# Editing a minibinder against a photolyase/cryptochrome domain protein

The target is a photolyase/cryptochrome alpha/beta domain-containing protein from Chloroflexineae.

Target sequence: MSGGIVWLHGDSLSPTDPALVANPTAPAVFVFDEPFLATAQLSFKRLFFLYECALEAIAGRVGSIRRGVVVDEVRAFAAEHQALTVHVTASVAPRFREYVAALRAGGLQVMIYEPPAFVMWRGEPPRRFSAFWRRVAAEALQAGNSAPSLPATEEE

Starting binder sequence: MKTKEELKEEFYNQLDFFLFALRLLIKRTAKNGNLNSEESKEEMKDFMKYYKRLLKRYKEVMK

Computed backbone of the complex, before any changes:
């Protein structure tokens, strides 16, 4: 009933994210993880795709797209909205577990939602984060993400 | 329907994202020490393509 925030991340970044659906009036935040991105070598196309997905996911609600240290930015967003609960869809990434532990250590209640089985069970387990990310983003677009707000056609 | 002020705010937010992305690309290129690599050239080409599209859309919106 009372407020919380939704923490969106790249492994479940769509309007159909379970945490978003379960909390339709909650403010939502997506954080570009700068320490991770400094070494992850994501292409500009991947970064832009993430940005567009984040825009679609927060469309129609109070939301923010931030960058920095994920734990710090999520904590700050929660404080801005006087929220003590963070709603988040689970990720298999090791850094997700670390971030959840840090948020809980800082006094926030973290409610974890199960991702759709369809997304979790398609294809081989990822060997690298970027491969998994690519599949999750593609599935999010197919599974009911609204028509892209991106330019209708990319030119080369 | 969005107002012109809302569209302007969206433009500024997108511009901020492009600056952030450019900073990441510069740091990566500097760390690798290879500004002339085909990979670095491809990344900058992609960046400029999307940046030009952003500017074009802004001009159309603000007419």
């Amino acid at each position: 009933m009372s407020g919380g925030i939704v923490w969106l991340h790249g492994d479940s970044l769509s309007p159909t994210d379970p945490a978003l659906v379960a909390n339709p009036t909650a403010p939502a935040v997506f954080v570009f993880d700068e320490p991770f991105l400094a070494t992850a070598q994501l292409s500009f196309k991947r970064l832009f795709f993430l940005y567009e997905c984040a825009l679609e996911a927060i469309a129609g609600r109070v939301g923010s797209i931030r960058r920095g240290v994920v734990v710090d930015e999520v904590r700050a967003f929660a404080a801005e909205h006087q929220a003590l609960t963070v709603h988040v869809t689970a990720s298999v990434a090791p850094r997700f577990r670390e971030y959840v532990a840090a948020l809980r250590a800082g006094g926030l209640q973290v409610m974890i939602y199960e991702p759709p089985a369809f997304v979790m069970w398609r294809g081989e387990p990822p060997r690298r984060f970027s491969a998994f990310w690519r599949r999750v983003a593609a599935e999010a677009l197919q599974a009911g993400n609204s028509a892209p707000s991106l330019p209708a056609t990319e030119e080369e | 329907m969005k107002t012109k002020e809302e569209l302007k705010e969206e433009f500024y937010n997108q511009l901020d994202f492009f600056l952030f992305a450019l900073r990441l690309l510069i740091k990566r290129t500097a760390k690798n020490g290879n500004l002339n690599s085909e990979e670095s050239k491809e990344e900058m080409k992609d960046f400029m393509k999307y940046y030009k599209r952003l500017l074009k859309r802004y001009k159309e919106v603000m007419k």

Every structure and binding outcome here comes from prediction, not measurement.

1. The F17I+F20W+F47Y variant is predicted to bind less tightly than the starting design. The binder shifts, and its smaller I17 trades the target's F44, L47 and F48 for I65 and R67. Binder W20 additionally reaches target L37, while Y47 stays against target F44. Leaving that hydrophobic patch may be costly, but the edits' effects cannot be separated.

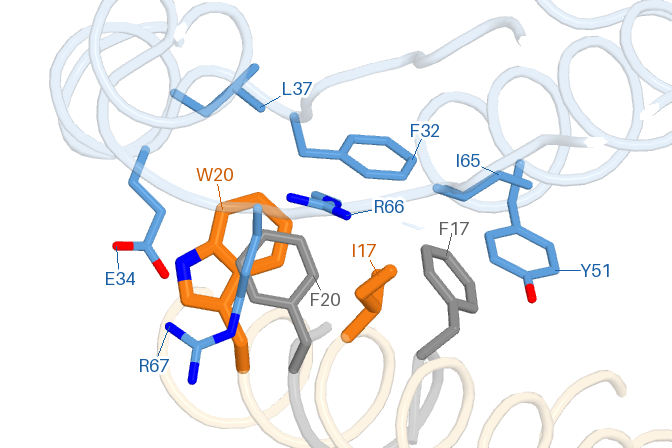
F17I and F20W near target F32, E34, Y51 and R67, with old side chains gray, new ones orange and target residues blue. The close-ups each come from a single predicted structure, whose polar contacts are dashed; the discussion ignores those that don't recur across predictions.

2. Following F18M+L25V, predicted binding is enhanced. The binder's flexible M18 keeps the old ring's contacts with target F44 and F48. The pose shifts, and V25 meets target S43 and F44, where L25 had no steady partner. A better fit around the target's aromatic rings may explain the gain. Both edits carry forward.

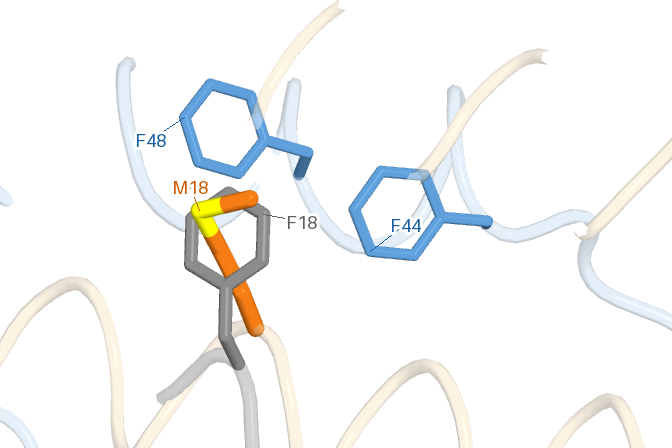
F18M beside target F44 and F48.

3. Relative to the best design so far, F20I+F47D+Y50F is expected to make a far poorer binder. No reliable pose emerges, so the new contacts are unknown. Previously, binder F20 lay against target F32, E34 and R67, and binder F47 and Y50 both touched target F44. Putting a charged aspartate beside that ring is one plausible problem.

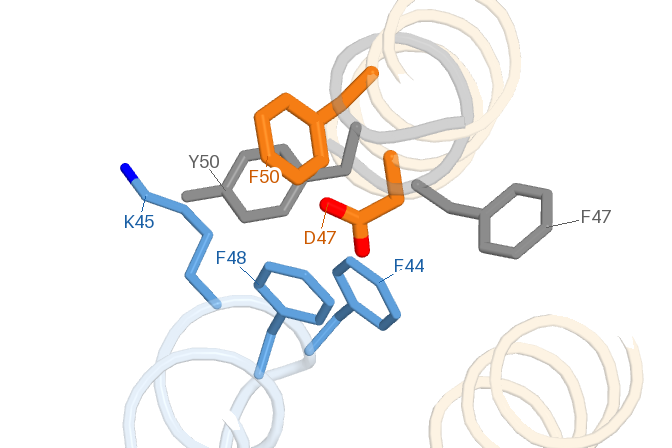
Y50F and F47D laid onto the earlier pose, with target F44, K45 and F48.

4. Our model estimates that Q14K+F20W boosts binding. Binder W20 keeps phenylalanine's contacts with target F32, E34 and R67 and adds a hydrogen bond to E34. Tryptophan's ring NH allows this, which may explain the gain, though the edit is not isolated. Binder K14 retains target Y51 but loses F48. Both edits are kept.

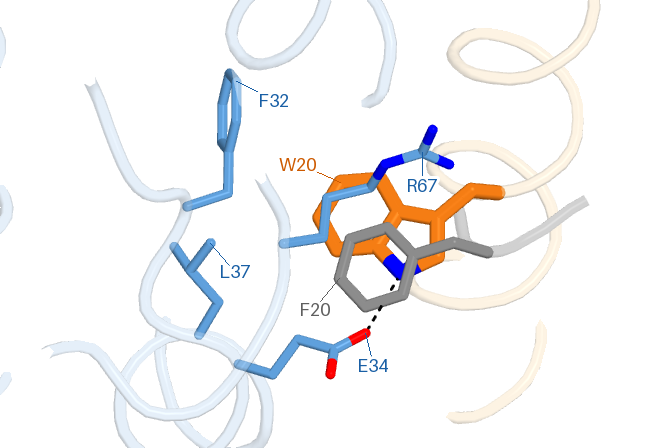
F20W among target F32, E34, L37 and R67.

5. The modelled complex with the D16Q+A21I variant is much weaker than with the best design so far. Neutral Q16 loses the binder's salt bridge to target R67. Bulkier I21 adds target F48 to alanine's partners, F44 and L47, while binder F17 loses target L47 and F48. Both lost charge pairing and crowding could contribute.

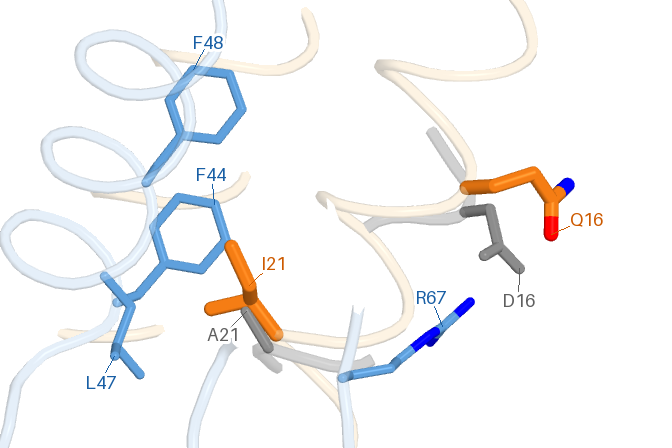
A21I and D16Q with target F44, L47, F48 and R67.

6. With F17M+L22Q+R28A, computed binding is reduced. Binder M17 gives up target L47 and F48 and picks up R67, while Q22, like leucine, only grazes target F44. Shortening binder R28 removes a hydrogen bond to the target's L42 backbone and most of its contact with Q41, which may loosen that end of the interface.

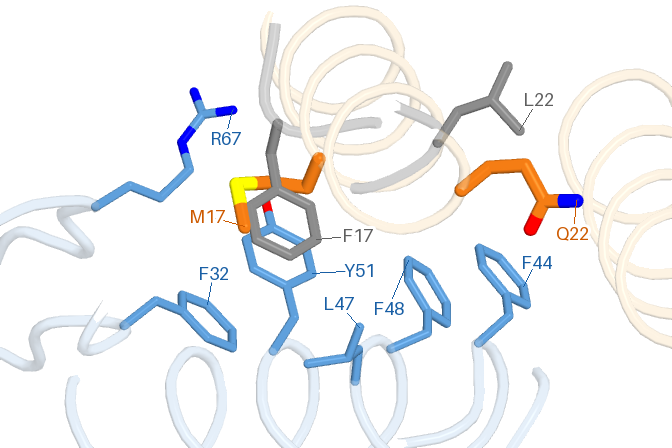
F17M and L22Q with target F32, F44, L47, F48, Y51 and R67.

7. Compared with the best design so far, D16L+R53L makes a far poorer binder in the prediction. Binder R53 only brushed target E155 and E156, so it has little contact to lose. The likelier cause is binder L16, which cannot form aspartate's salt bridge and leaves a greasy side chain near the target's charged R67.

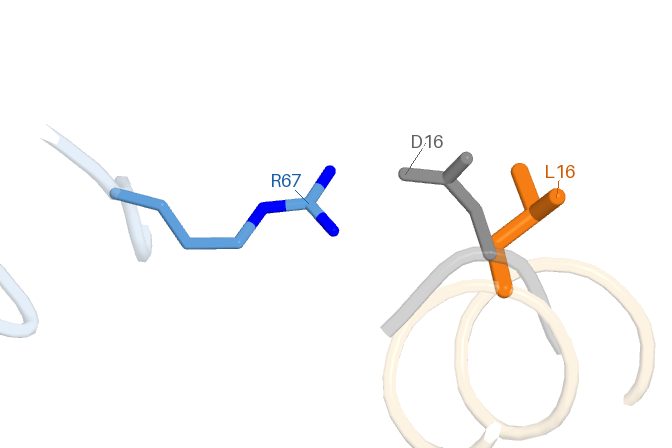
D16L beside target R67.

8. The model estimates that A21Q+R28K+R53K sharply diminishes binding. Binder Q21 hydrogen bonds to the backbone of target L47 and F48, but binder F17 again loses both residues, suggesting crowding. Meanwhile, K28 bonds to the target backbone at L37 and A40 instead of L42, and binder K53 finds no lasting partner.

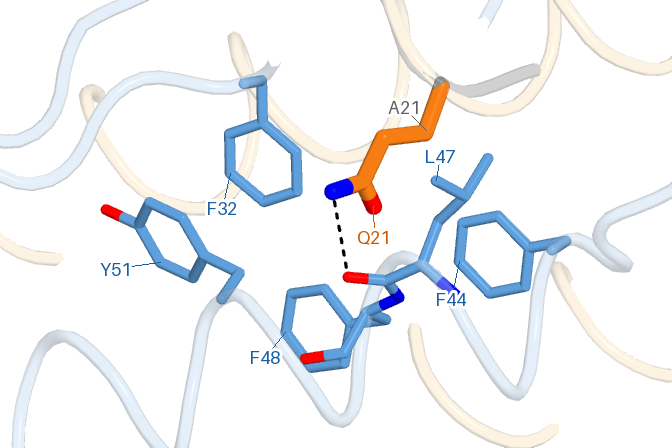
A21Q among target F32, F44, L47, F48 and Y51.

9. The A21Y+R53Y variant is predicted to bind far less tightly than the best design so far. Binder Y21 still touches target F44 and L47, and Y53 gains target E139 and A140, hydrogen bonding to the former. However, the pose shifts and binder V25 leaves target F44. The space that holds alanine may be too small for a ring.

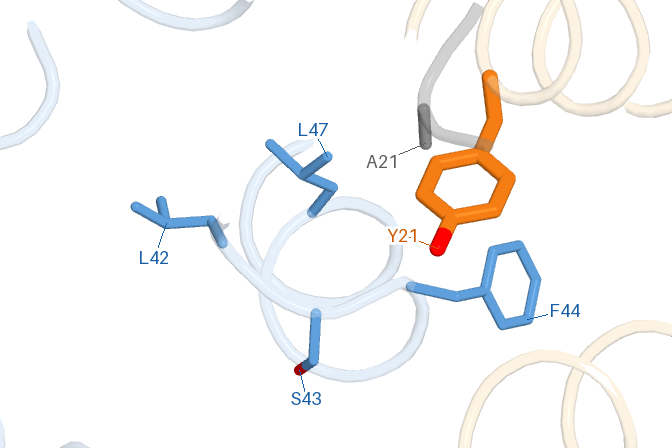
A21Y with target L42, S43, F44 and L47, the old binder laid onto the new pose.

10. Following D16S+R53Q+L54S, predicted binding is essentially unaltered. Binder S16 replaces the salt bridge to target R67 with a hydrogen bond, which suggests that a small polar partner can suffice. Binder Q53 makes no steady contact, and S54 only skims target F48. These edits are not kept.

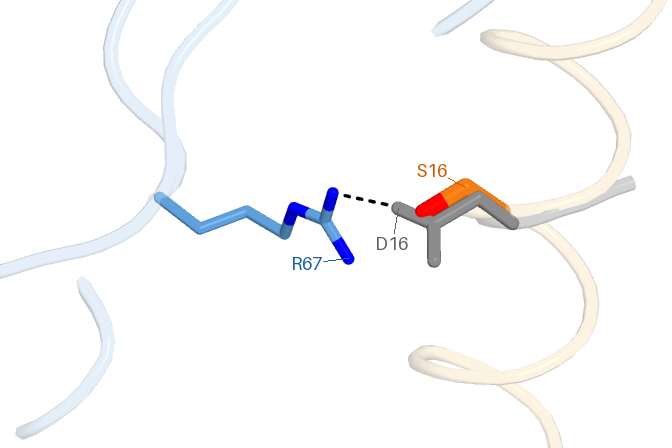
D16S beside target R67.

11. Relative to the best design so far, N13D+F17I+L22I is expected to make a better binder, and all three edits carry forward. Binder I22 settles against target F44, which leucine hardly reached, while D13 remains at the fringe of target Y51. Binder I17 exchanges target F32 and L47 for R67, keeping F48 and Y51. F17I also appears in the weaker variant 1, so its value may depend on the residues around it.

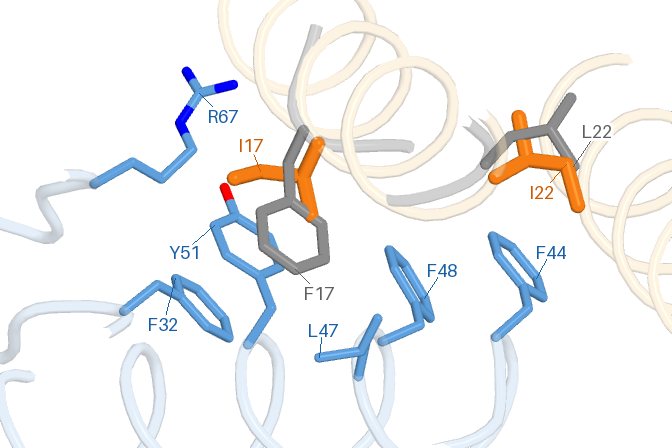
F17I and L22I with target F32, F44, L47, F48, Y51 and R67.

12. Our model estimates that M44H+Y50A diminishes binding. Binder position 44 has no steady target contact before or after. Binder Y50 spans target F44, K45 and F48, whereas alanine reaches only F44, so losing the ring's broad coverage is the likelier explanation.

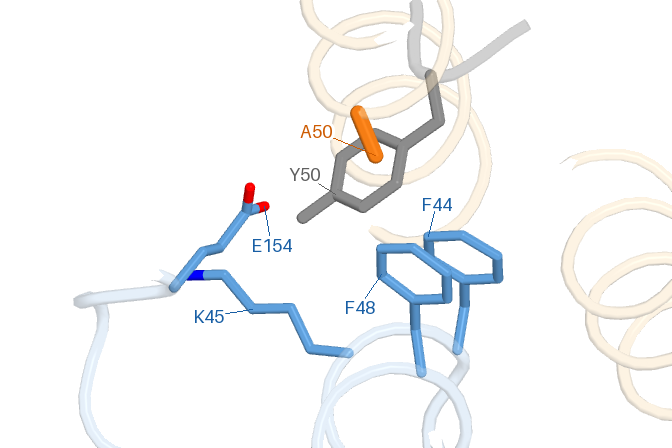
Y50A with target F44, K45, F48 and E154.

13. The computed complex with the F47Y+L54T variant is weaker than with the best design so far. Binder Y47 keeps target F44, position 54 still lacks a steady contact, and binder I17 loses target F48. The added hydroxyl may suit its hydrophobic surroundings poorly, but the contacts do not settle the cause.

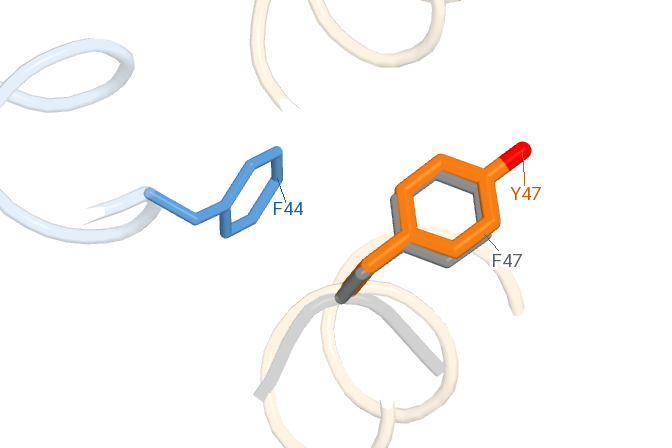
F47Y beside target F44.

14. After I26R+F47Y, predicted binding is greatly reduced. Neither residue at binder position 26 steadily touches the target, and Y47 remains on target F44. The pose shifts, and binder Y50 loses target K45. Arginine might disturb the binder's own packing, though the contacts alone do not explain so large a drop.

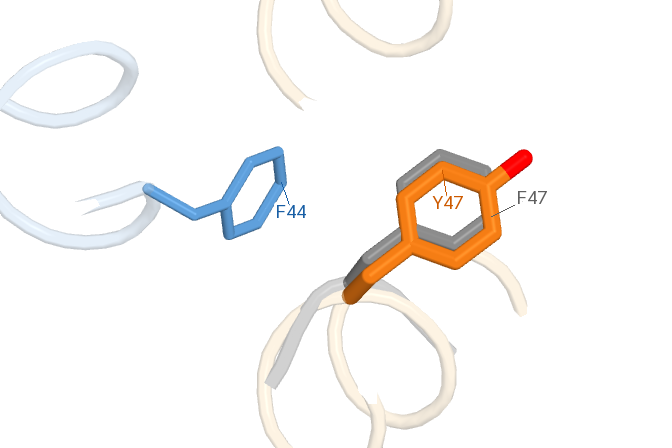
F47Y beside target F44, the old binder laid onto the new pose.

15. Against the best design so far, M18R+D46R+F47I is predicted to make a much poorer binder. It cannot be placed on the target with confidence, so any explanation rests on the old contacts. Binder R18 would bring charge to target F44 and F48, R46 could repel target K45, and I47 removes a ring from beside target F44.

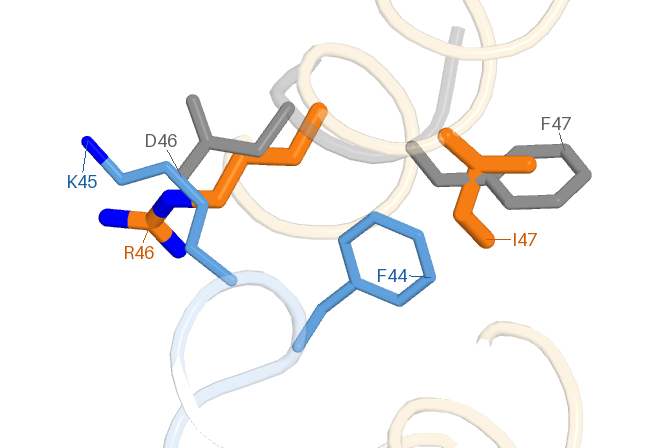
D46R and F47I laid onto the earlier pose, with target F44 and K45.

16. The model estimates that F47Y+Y50A greatly diminishes binding. Both binder positions still touch target F44, but A50 loses target K45 and F48. The drop exceeds that of variant 12, which also carries Y50A, hinting that tyrosine at 47 adds a cost of its own.

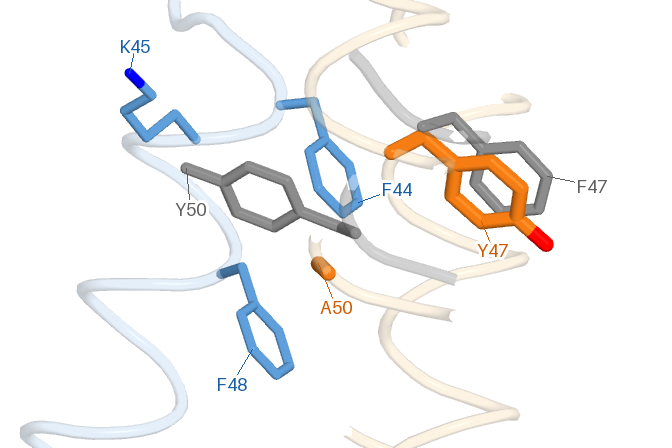
Y50A and F47Y with target F44, K45 and F48.

The best design overall is variant 11, which carries N13D+Q14K+F17I+F18M+F20W+L22I+L25V. It has a confidently modelled interface and is predicted to bind far better than the starting design.

Final binder sequence: MKTKEELKEEFYDKLDIMLWAIRLVIKRTAKNGNLNSEESKEEMKDFMKYYKRLLKRYKEVMK

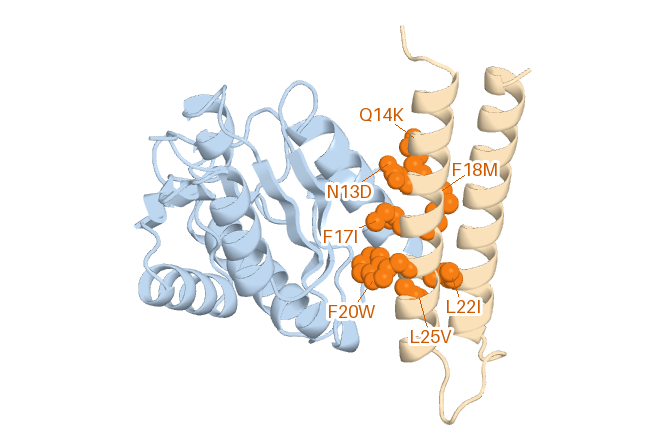
The whole final complex, with the target pale blue, the binder pale orange and side chains that differ from the start as orange spheres.

The predictions favor a binder that covers the target's F44 and F48 with hydrophobic side chains. The binder's first helix supplies I17, M18, I22 and V25, and its second adds the rings of F47 and Y50. Binder position 21, against target F44 and L47, appears to need something as small as alanine.

Around that patch, the favored binder matches the target's polar groups. Its W20 combines packing with a hydrogen bond to target E34, and its R28 and E43 bond to the target backbone. Binder position 16 pairs with target R67 through aspartate, or possibly serine.

The predictions argue against bulk at binder position 21, losing the polar link at 16, trimming Y50 or R28 to alanine, and placing charge against the aromatic patch. Every variant that replaces binder F47 also fares worse, even with tyrosine. Because the edits always come in groups, these preferences are inferences about each position.